Designing a Minibinder for a Glutathione-Dependent Peroxiredoxin

The target is a glutathione-dependent peroxiredoxin from Gammaproteobacteria.

Target sequence: MTININDQFPSVTVTVIANGEIGTKESVDLLKDKKFLLVGVPGAFTPTCHGSHLPGYVENLSKFNKKDLNVIFISVNDPFVIQAWADASNANDIIMIADGNCNLTNELGLKMDGSAFGLGDRCKRFAMLIEDGKVTSIDIEEPGALEVSSAQYQLAKI

Starting binder sequence: GEELKQQVLDIFESVNPEFLNYPEALRDYMASAALNQVIKAGLETEEEFEEFAKKMIDVFAEFTGFTKKELYEIFSQVWEIVKEANN

Structure prediction before any mutation:
């Protein structure tokens, strides 16, 4: 089932890429005490994700930081692909979750079927506000759209 | 073969010329993916095509940047060339 507003964020072990380092962390420890904007994308290096979605957050990262909103990206990719994507995008200041086994995406109920394009199970495009581990906002894109999860939309909302 | 793939490439371009803004390798992959899905589906009726198109448009819209209307037109034309190639 898709996660709901006012739910606690699921407790799972996540692979985290931050500041050029790959590590593991419990989601409850990653997401406590602060505000996070979790941005879900269908795949590192895919056209919309690489060409528009992540660059929008890179360009505006300081504006999110000034509002004490910590940006995290998630994609169903292995950590080596995610690290390469962060490097290629000048995005090493953005925390990324490499959800390569699709475990967190599945717990959130935000899977999409990319198999016709050779991608297997992937993450829907979305933006989710999490305050001290509690989900307080969820915006999910229609397939092919980049509107409600974009940096500009999320900045205007906060 | 290659002739059908070239026709699919031409279909993508004619429906939206911004297709040419993609790198050549990605354009080739998009055309091959569309062609292979239509061939694999073995579509014989308009009803089968409509059901197929609903499924394919969502995933292709996500990864190609084409609109659902554009993708419907692309898949319709790809089906026509596949039907023609089969007889």
């Amino acid at each position: 089932m898709t996660i709901n507003i006012n739910d606690q964020f699921p407790s799972v072990t996540v692979t985290v890429i931050a500041n050029g380092e790959i590590g593991t962390k419990e989601s409850v420890d990653l997401l406590k005490d602060k505000k996070f904007l979790l941005v879900g994308v269908p795949g590192a290096f895919t056209p919309t994700c690489h060409g528009s979605h992540l660059p929008g957050y890179v360009e505006n990262l300081s504006k999110f930081n000034k509002k004490d909103l910590n940006v995290i990206f998630i994609s169903v990719n292995d950590p080596f692909v995610i690290q390469a994507w962060a490097d290629a995008s000048n995005a090493n200041d953005i925390i990324m979750i490499a959800d390569g086994n699709c475990n967190l995406t599945n717990e959130l109920g935000l899977k999409m079927d990319g198999s016709a394009f050779g991608l297997g199970d992937r993450c829907k495009r979305f933006a989710m506000l999490i305050e001290d581990g509690k989900v307080t906002s969820i915006d999910i894109e229609e397939p092919g759209a980049l509107e409600v999860s974009s940096a500009q939309y999320q900045l205007a909302k906060i | 073969g290659e002739e059908l793939k070239q026709q699919v490439l031409d279909i993508f371009e004619s429906v939206n010329p911004e297709f040419l803004n993609y790198p050549e390798a990605l354009r080739d992959y998009m055309a091959s993916a569309a062609l292979n899905q239509v061939i694999k589906a073995g579509l014989e009726t308009e009803e089968e095509f409509e059901e197929f198109a609903k499924k394919m448009i969502d995933v292709f819209a996500e990864f190609t940047g084409f609109t659902k209307k554009e993708l419907y037109e692309i898949f319709s034309q790809v089906w026509e060339i596949v039907k023609e190639a089969n007889n």

All structures here are computed, so every effect on binding is a prediction rather than a measurement.

Trial 1. Our model suggests that M30Q/V59L/K68L hinders recognition of the target. In the starting design, our first baseline, binder M30 lies against target F117, V59 meets target G114, and K68 grazes target P143. The variant cannot be placed reliably on the target, so its contacts are unknown. Lost greasy contact at 30 or crowding at 59 could be responsible. The baseline stays.

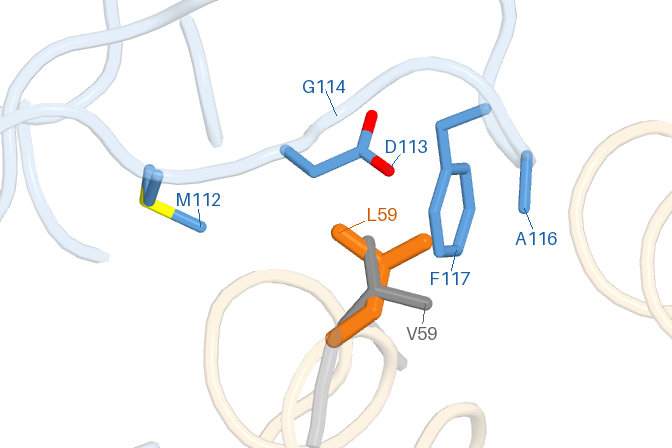
V59L near target G114, A116 and F117, with the old side chain in gray, the new one in orange and target residues in blue. These views use one predicted model apiece and draw its polar contacts as dashes; a bond that most other predictions lack is treated as absent in the text.

Trial 2. For Q37V/V59W/A61G, the computed verdict is strongly detrimental. In the baseline, binder Q37 rests against target A116, while A61 just reaches target P143 and G144. Again no dependable bound structure emerges. Tryptophan may be too large beside target G114, and glycine may loosen the binder's fourth helix, but the swaps cannot be judged separately. None is kept.

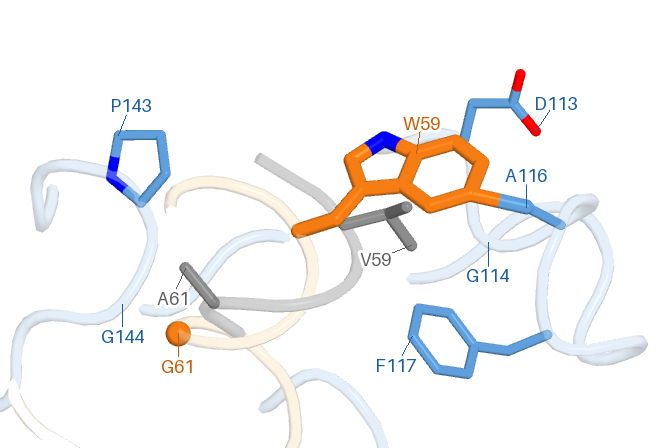
V59W/A61G near target G114, F117, P143 and G144.

Trial 3. A33R, when placed in the baseline, favorably shifts predicted binding. Alanine, in the binder's third helix, only touches target F117. Arginine keeps that contact and adds hydrogen bonds to the backbone of target S115 and A116. A loop can expose carbonyl oxygens, and a long side chain tipped with hydrogen-bond donors suits them, which likely explains the gain. A33R joins the baseline.

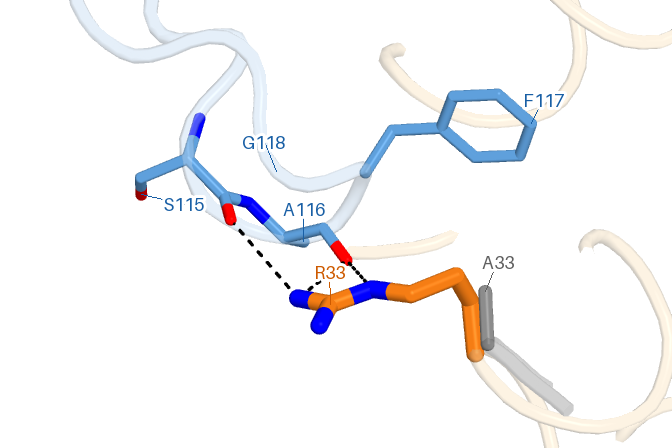
A33R beside target S115, A116, F117 and G118.

Trial 4. Y22H/A61L/E62R is expected to leave the binder holding the target much less tightly. In the baseline, binder Y22 touches target P47, and E62 forms a salt bridge with target R125 and a hydrogen bond to the backbone of target G144. The variant has no trustworthy placement. Putting a positive charge opposite R125 is a plausible cause, though either other swap could contribute. The baseline stays.

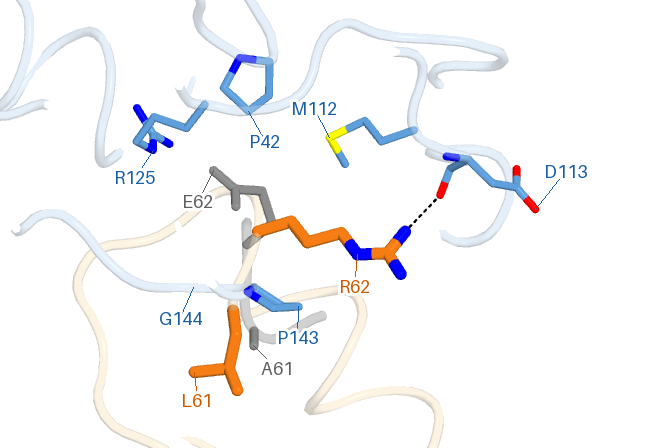
A61L/E62R near target R125, P143 and G144.

Trial 5. The A61V variant's predicted affinity is higher than the baseline's. Where alanine, in the fourth helix, only brushes target P143 and G144, valine sits firmly against both. Binder F60 also gains contact with target A116, while E62 loses contact with target M112. The extra methyl groups probably fill a small gap against the proline ring and the neighboring glycine. A61V is carried forward.

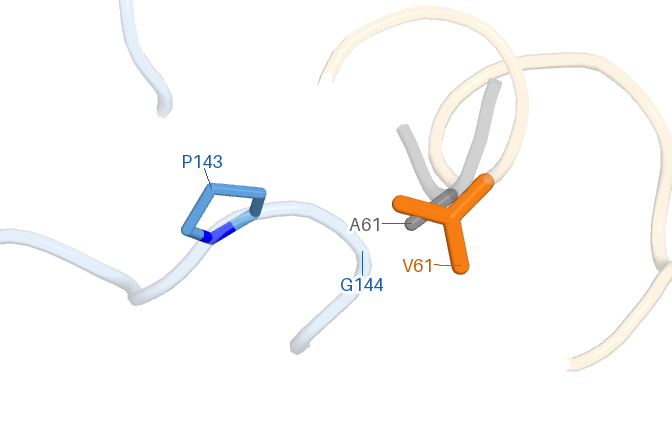
A61V beside target P143 and G144.

Trial 6. Introduce Y29H and the model gives essentially no shift in binding. Tyrosine, in the third helix, lies against target F117 and hydrogen-bonds to its backbone. Histidine does both as well, so a smaller ring with a polar group seems adequate. With nothing gained, the baseline keeps Y29.

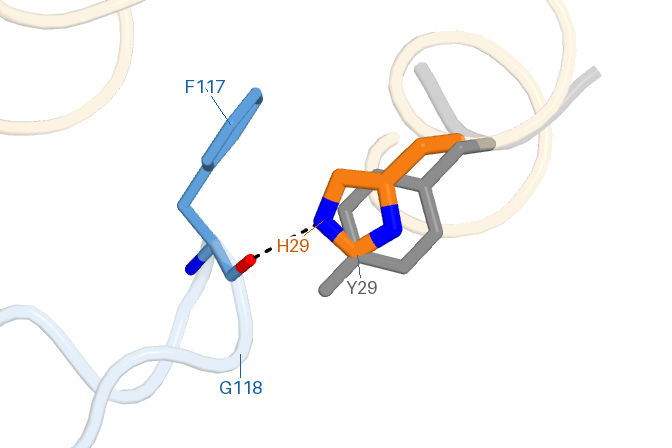
Y29H beside target F117 and G118.

Trial 7. Our model suggests that G1S has little effect on recognition of the target. Neither glycine nor serine at the binder's N-terminus makes lasting contact with the target, so the added hydroxyl has no evident partner there. The swap is dropped.

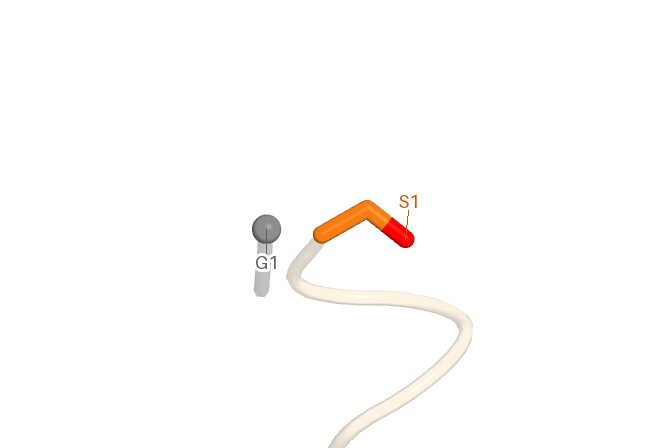
G1S, with no target residue close enough to draw.

Trial 8. For Y29H/M30Q/G65R, the predicted verdict is detrimental. Binder H29 preserves the hydrogen bond, Q30 still touches target F117, and R65 skims target P47, which glycine did not reach. These contacts do not explain the decline. Since Y29H alone is neutral, suspicion falls on a polar amide beside the F117 ring or on losing a flexible glycine from a binder loop. The baseline stays.

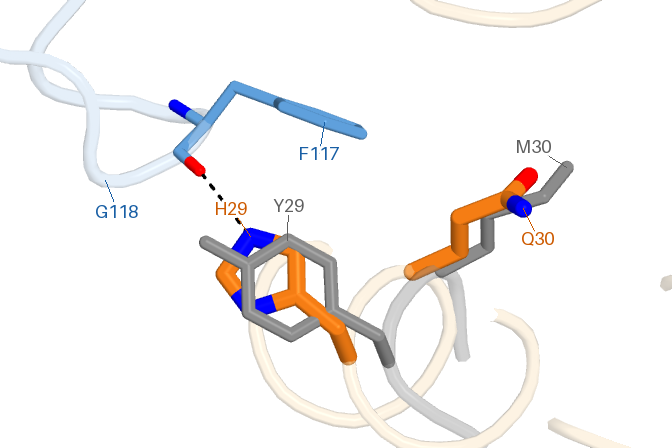
Y29H/M30Q beside target F117 and G118.

Trial 9. E51A, when placed in the baseline, leaves predicted binding about where it was. Position 51 belongs to the fourth helix, which supplies much of the interface, yet neither side chain there engages the target. Its negative charge appears dispensable, but removing it brings no benefit, and E51 remains.

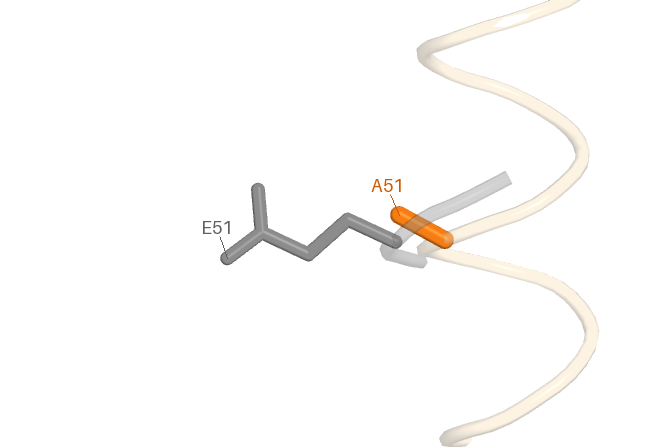
E51A, with no target residue near enough to show.

Trial 10. E13A/L26S/Y29H is expected to leave the binder holding the target about as tightly as before. Binder positions 13 and 26 make no sustained target contact before or after, and H29 again reproduces tyrosine's interactions with target F117. Binder V59 loses a contact with target A116 at no apparent net cost. The baseline is unchanged.

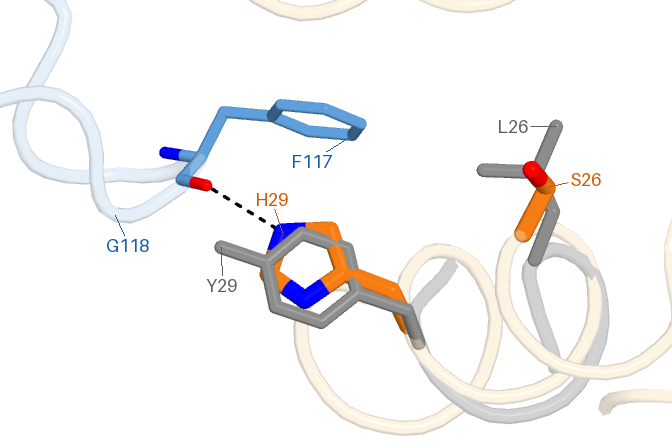
L26S/Y29H, with target F117 and G118.

Trial 11. The R33M/F63G/K68N variant's computed affinity is far lower than the baseline's. Binder F63 ordinarily nestles among target P42, T46, M112, F117 and L119, a largely hydrophobic pocket. Glycine has no side chain to fill it, and methionine cannot donate the hydrogen bonds that R33 makes. Either loss could be serious, but with no reliable model of the complex, their shares are unknown. All three swaps are discarded.

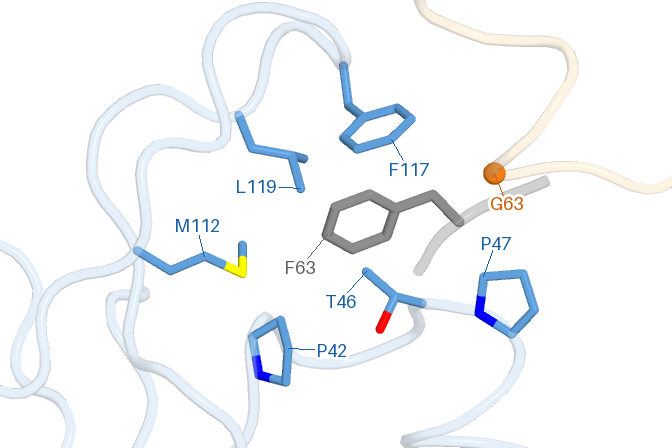
F63G among target P42, T46, P47, M112, F117 and L119.

Trial 12. Introduce K68R and predicted binding hardly moves. Lysine and arginine, both long and positively charged, make only glancing contact with target P143 from the binder's fifth helix. Unlike R33, this arginine finds no hydrogen-bond partner on the target. K68 stays.

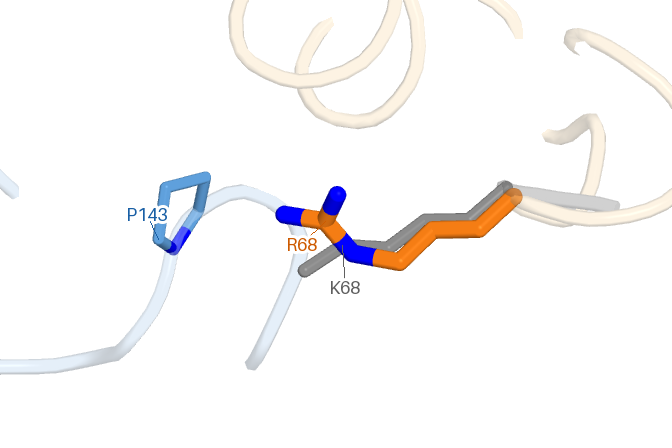
K68R near target P143.

Trial 13. Our model suggests that V61L greatly hinders recognition of the target. Valine's close contact with target P143 and G144 dwindles to a light touch, and binder F60 loses target A116. Alanine appears too small here, yet leucine makes poorer contact than valine despite being larger. The site probably needs compact bulk near the backbone, and a longer side chain may disturb how the helix sits. V61 is retained.

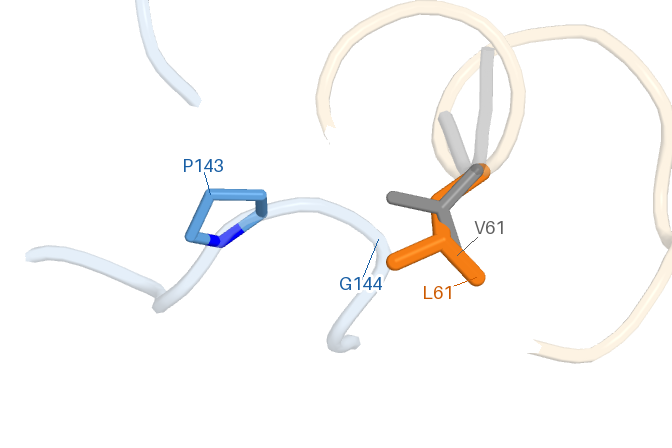
V61L beside target P143 and G144.

Trial 14. For Q37E/D58M/F63V, the modeled verdict is detrimental. Binder V63 still reaches target T46 and F117 but gives up P42, M112 and L119. Binder E37 has only marginal contact with target A116, while M58 keeps the aspartate's contact with target P143. An underfilled pocket at 63 is the likeliest explanation, although that swap is not isolated. The baseline stays.

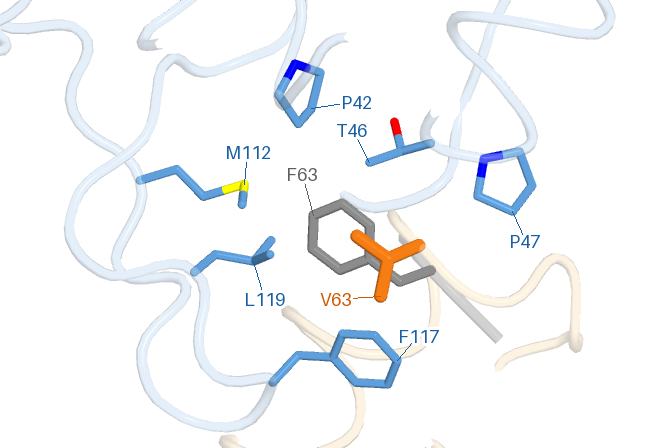
F63V among target P42, T46, P47, M112, F117 and L119.

Trial 15. Y29L, when placed in the baseline, shifts predicted binding sharply for the worse. Leucine still touches target F117 but cannot hydrogen-bond to its backbone, and binder E62 regaining target M112 does not compensate. Histidine keeps the bond and is tolerated, so the bond probably matters, though leucine also lacks the aromatic ring that tyrosine and histidine share. Y29 stays.

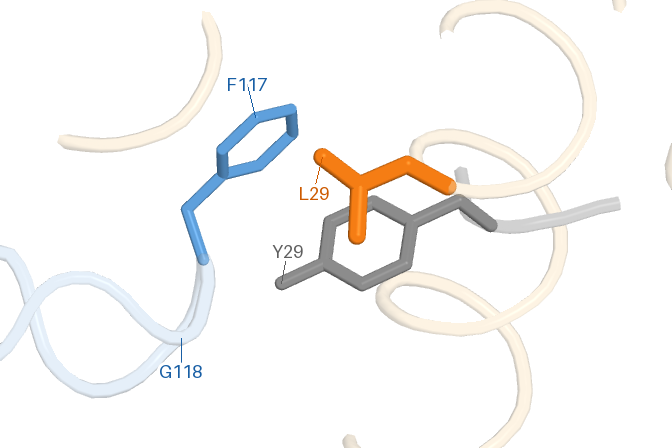
Y29L beside target F117 and G118.

Trial 16. L43P/E44K/E84A is expected to leave the binder holding the target more tightly. Positions 43 and 44 lie in a binder loop and 84 in the fifth helix, and none makes persistent target contact before or after. The contacts therefore offer no explanation. Proline might stiffen the loop, or the less negative overall charge might help, but no single swap can be credited. All three enter the baseline.

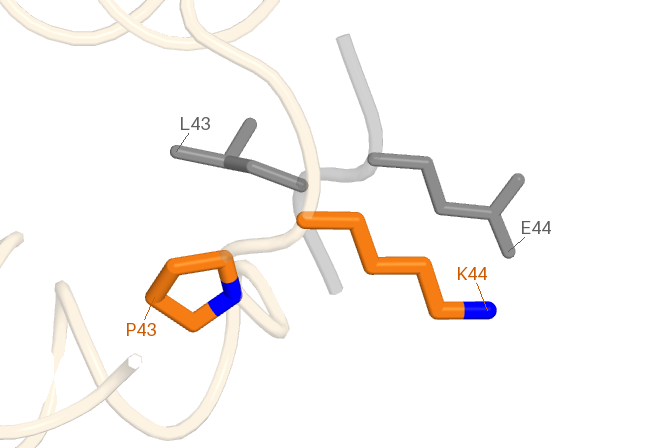
L43P/E44K, with no target residue close enough to draw.

Trial 17. The Q37Y variant's predicted affinity is lower than the baseline's. Like glutamine, tyrosine rests against target A116, but binder M56 loses its own contact with that residue while V59 gains one with target F117. The rigid ring may shift how neighboring side chains meet this target loop. Q37 is kept.

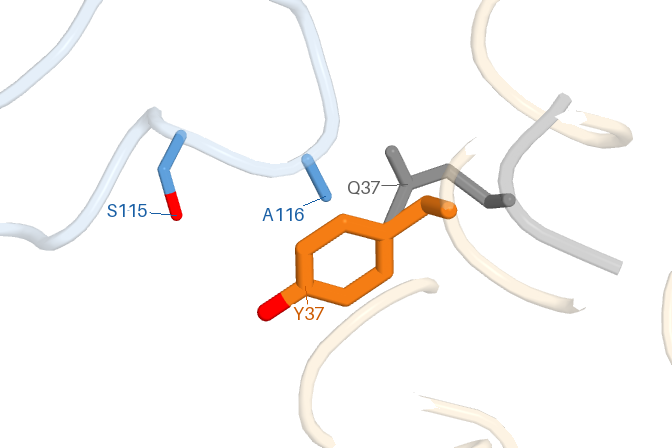
Q37Y beside target S115 and A116.

Trial 18. Introduce P17S/V61P/K69E and the model gives a steep decline in binding. Binder positions 17 and 69 remain out of steady contact, but P61 only grazes target P143 and G144. Binder D58 and E62 both lose P143, although E62 gains contact with target P42 and G144. Proline lacks the backbone NH that a helix needs, so distortion of the fourth helix is a reasonable inference, though the other swaps may contribute. None is adopted.

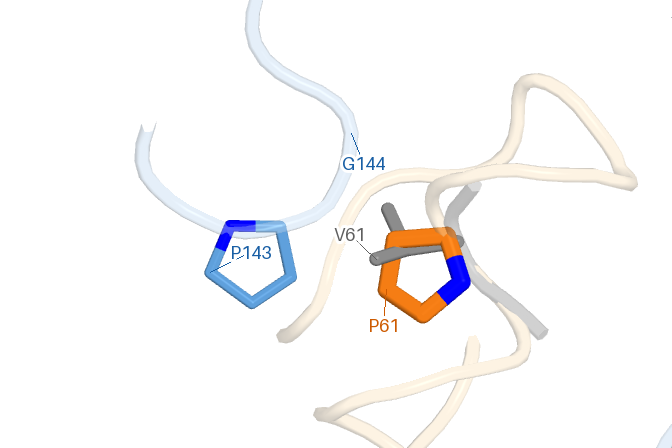
V61P beside target P143 and G144.

The best design overall is the baseline from trial 16, carrying A33R/L43P/E44K/A61V/E84A. It is predicted to bind far better than the starting design, and its interface is modeled with confidence.

Final binder sequence: GEELKQQVLDIFESVNPEFLNYPEALRDYMASRALNQVIKAGPKTEEEFEEFAKKMIDVFVEFTGFTKKELYEIFSQVWEIVKAANN

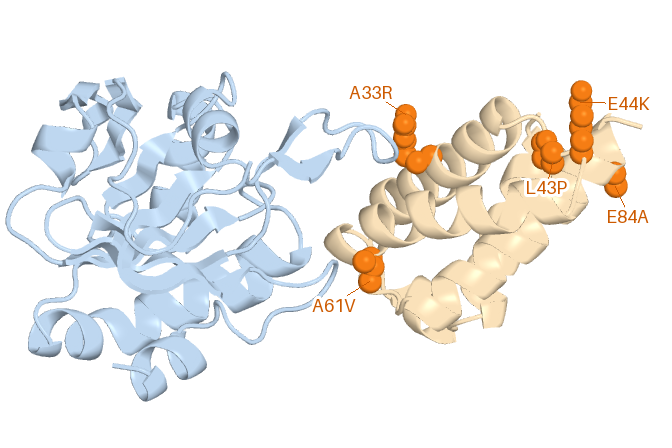
The final complex, with the target in pale blue, the binder in pale orange and the side chains that differ from the start as orange spheres.

What does this target want from a binder? The predictions favor surrounding target F117 with binder Y29, M30, R33, F60, F63 and T64 while hydrogen-bonding to the backbone of its loop. That means a ring able to hydrogen-bond at 29, either tyrosine or histidine, and arginine at 33 to reach target S115 and A116. Binder Q37, M56, V59 and F60 cover target A116, and compact valine at 61 fits best of those tried against target P143 and G144.

The modeled contacts also support a large hydrophobic side chain at 63 for the pocket around target M112 and L119, and an acidic one at 62 opposite target R125. These preferences are less certain, since both positions change only alongside others.

The predictions argue most directly against leucine at 29 or 61 and tyrosine at 37. Combined swaps also caution against glutamine at 30, more bulk at 59, glycine or proline at 61, a positive charge at 62 and a small residue at 63. Swaps away from the interface are mostly neutral, but the predictions favor keeping P43, K44 and A84 as a set.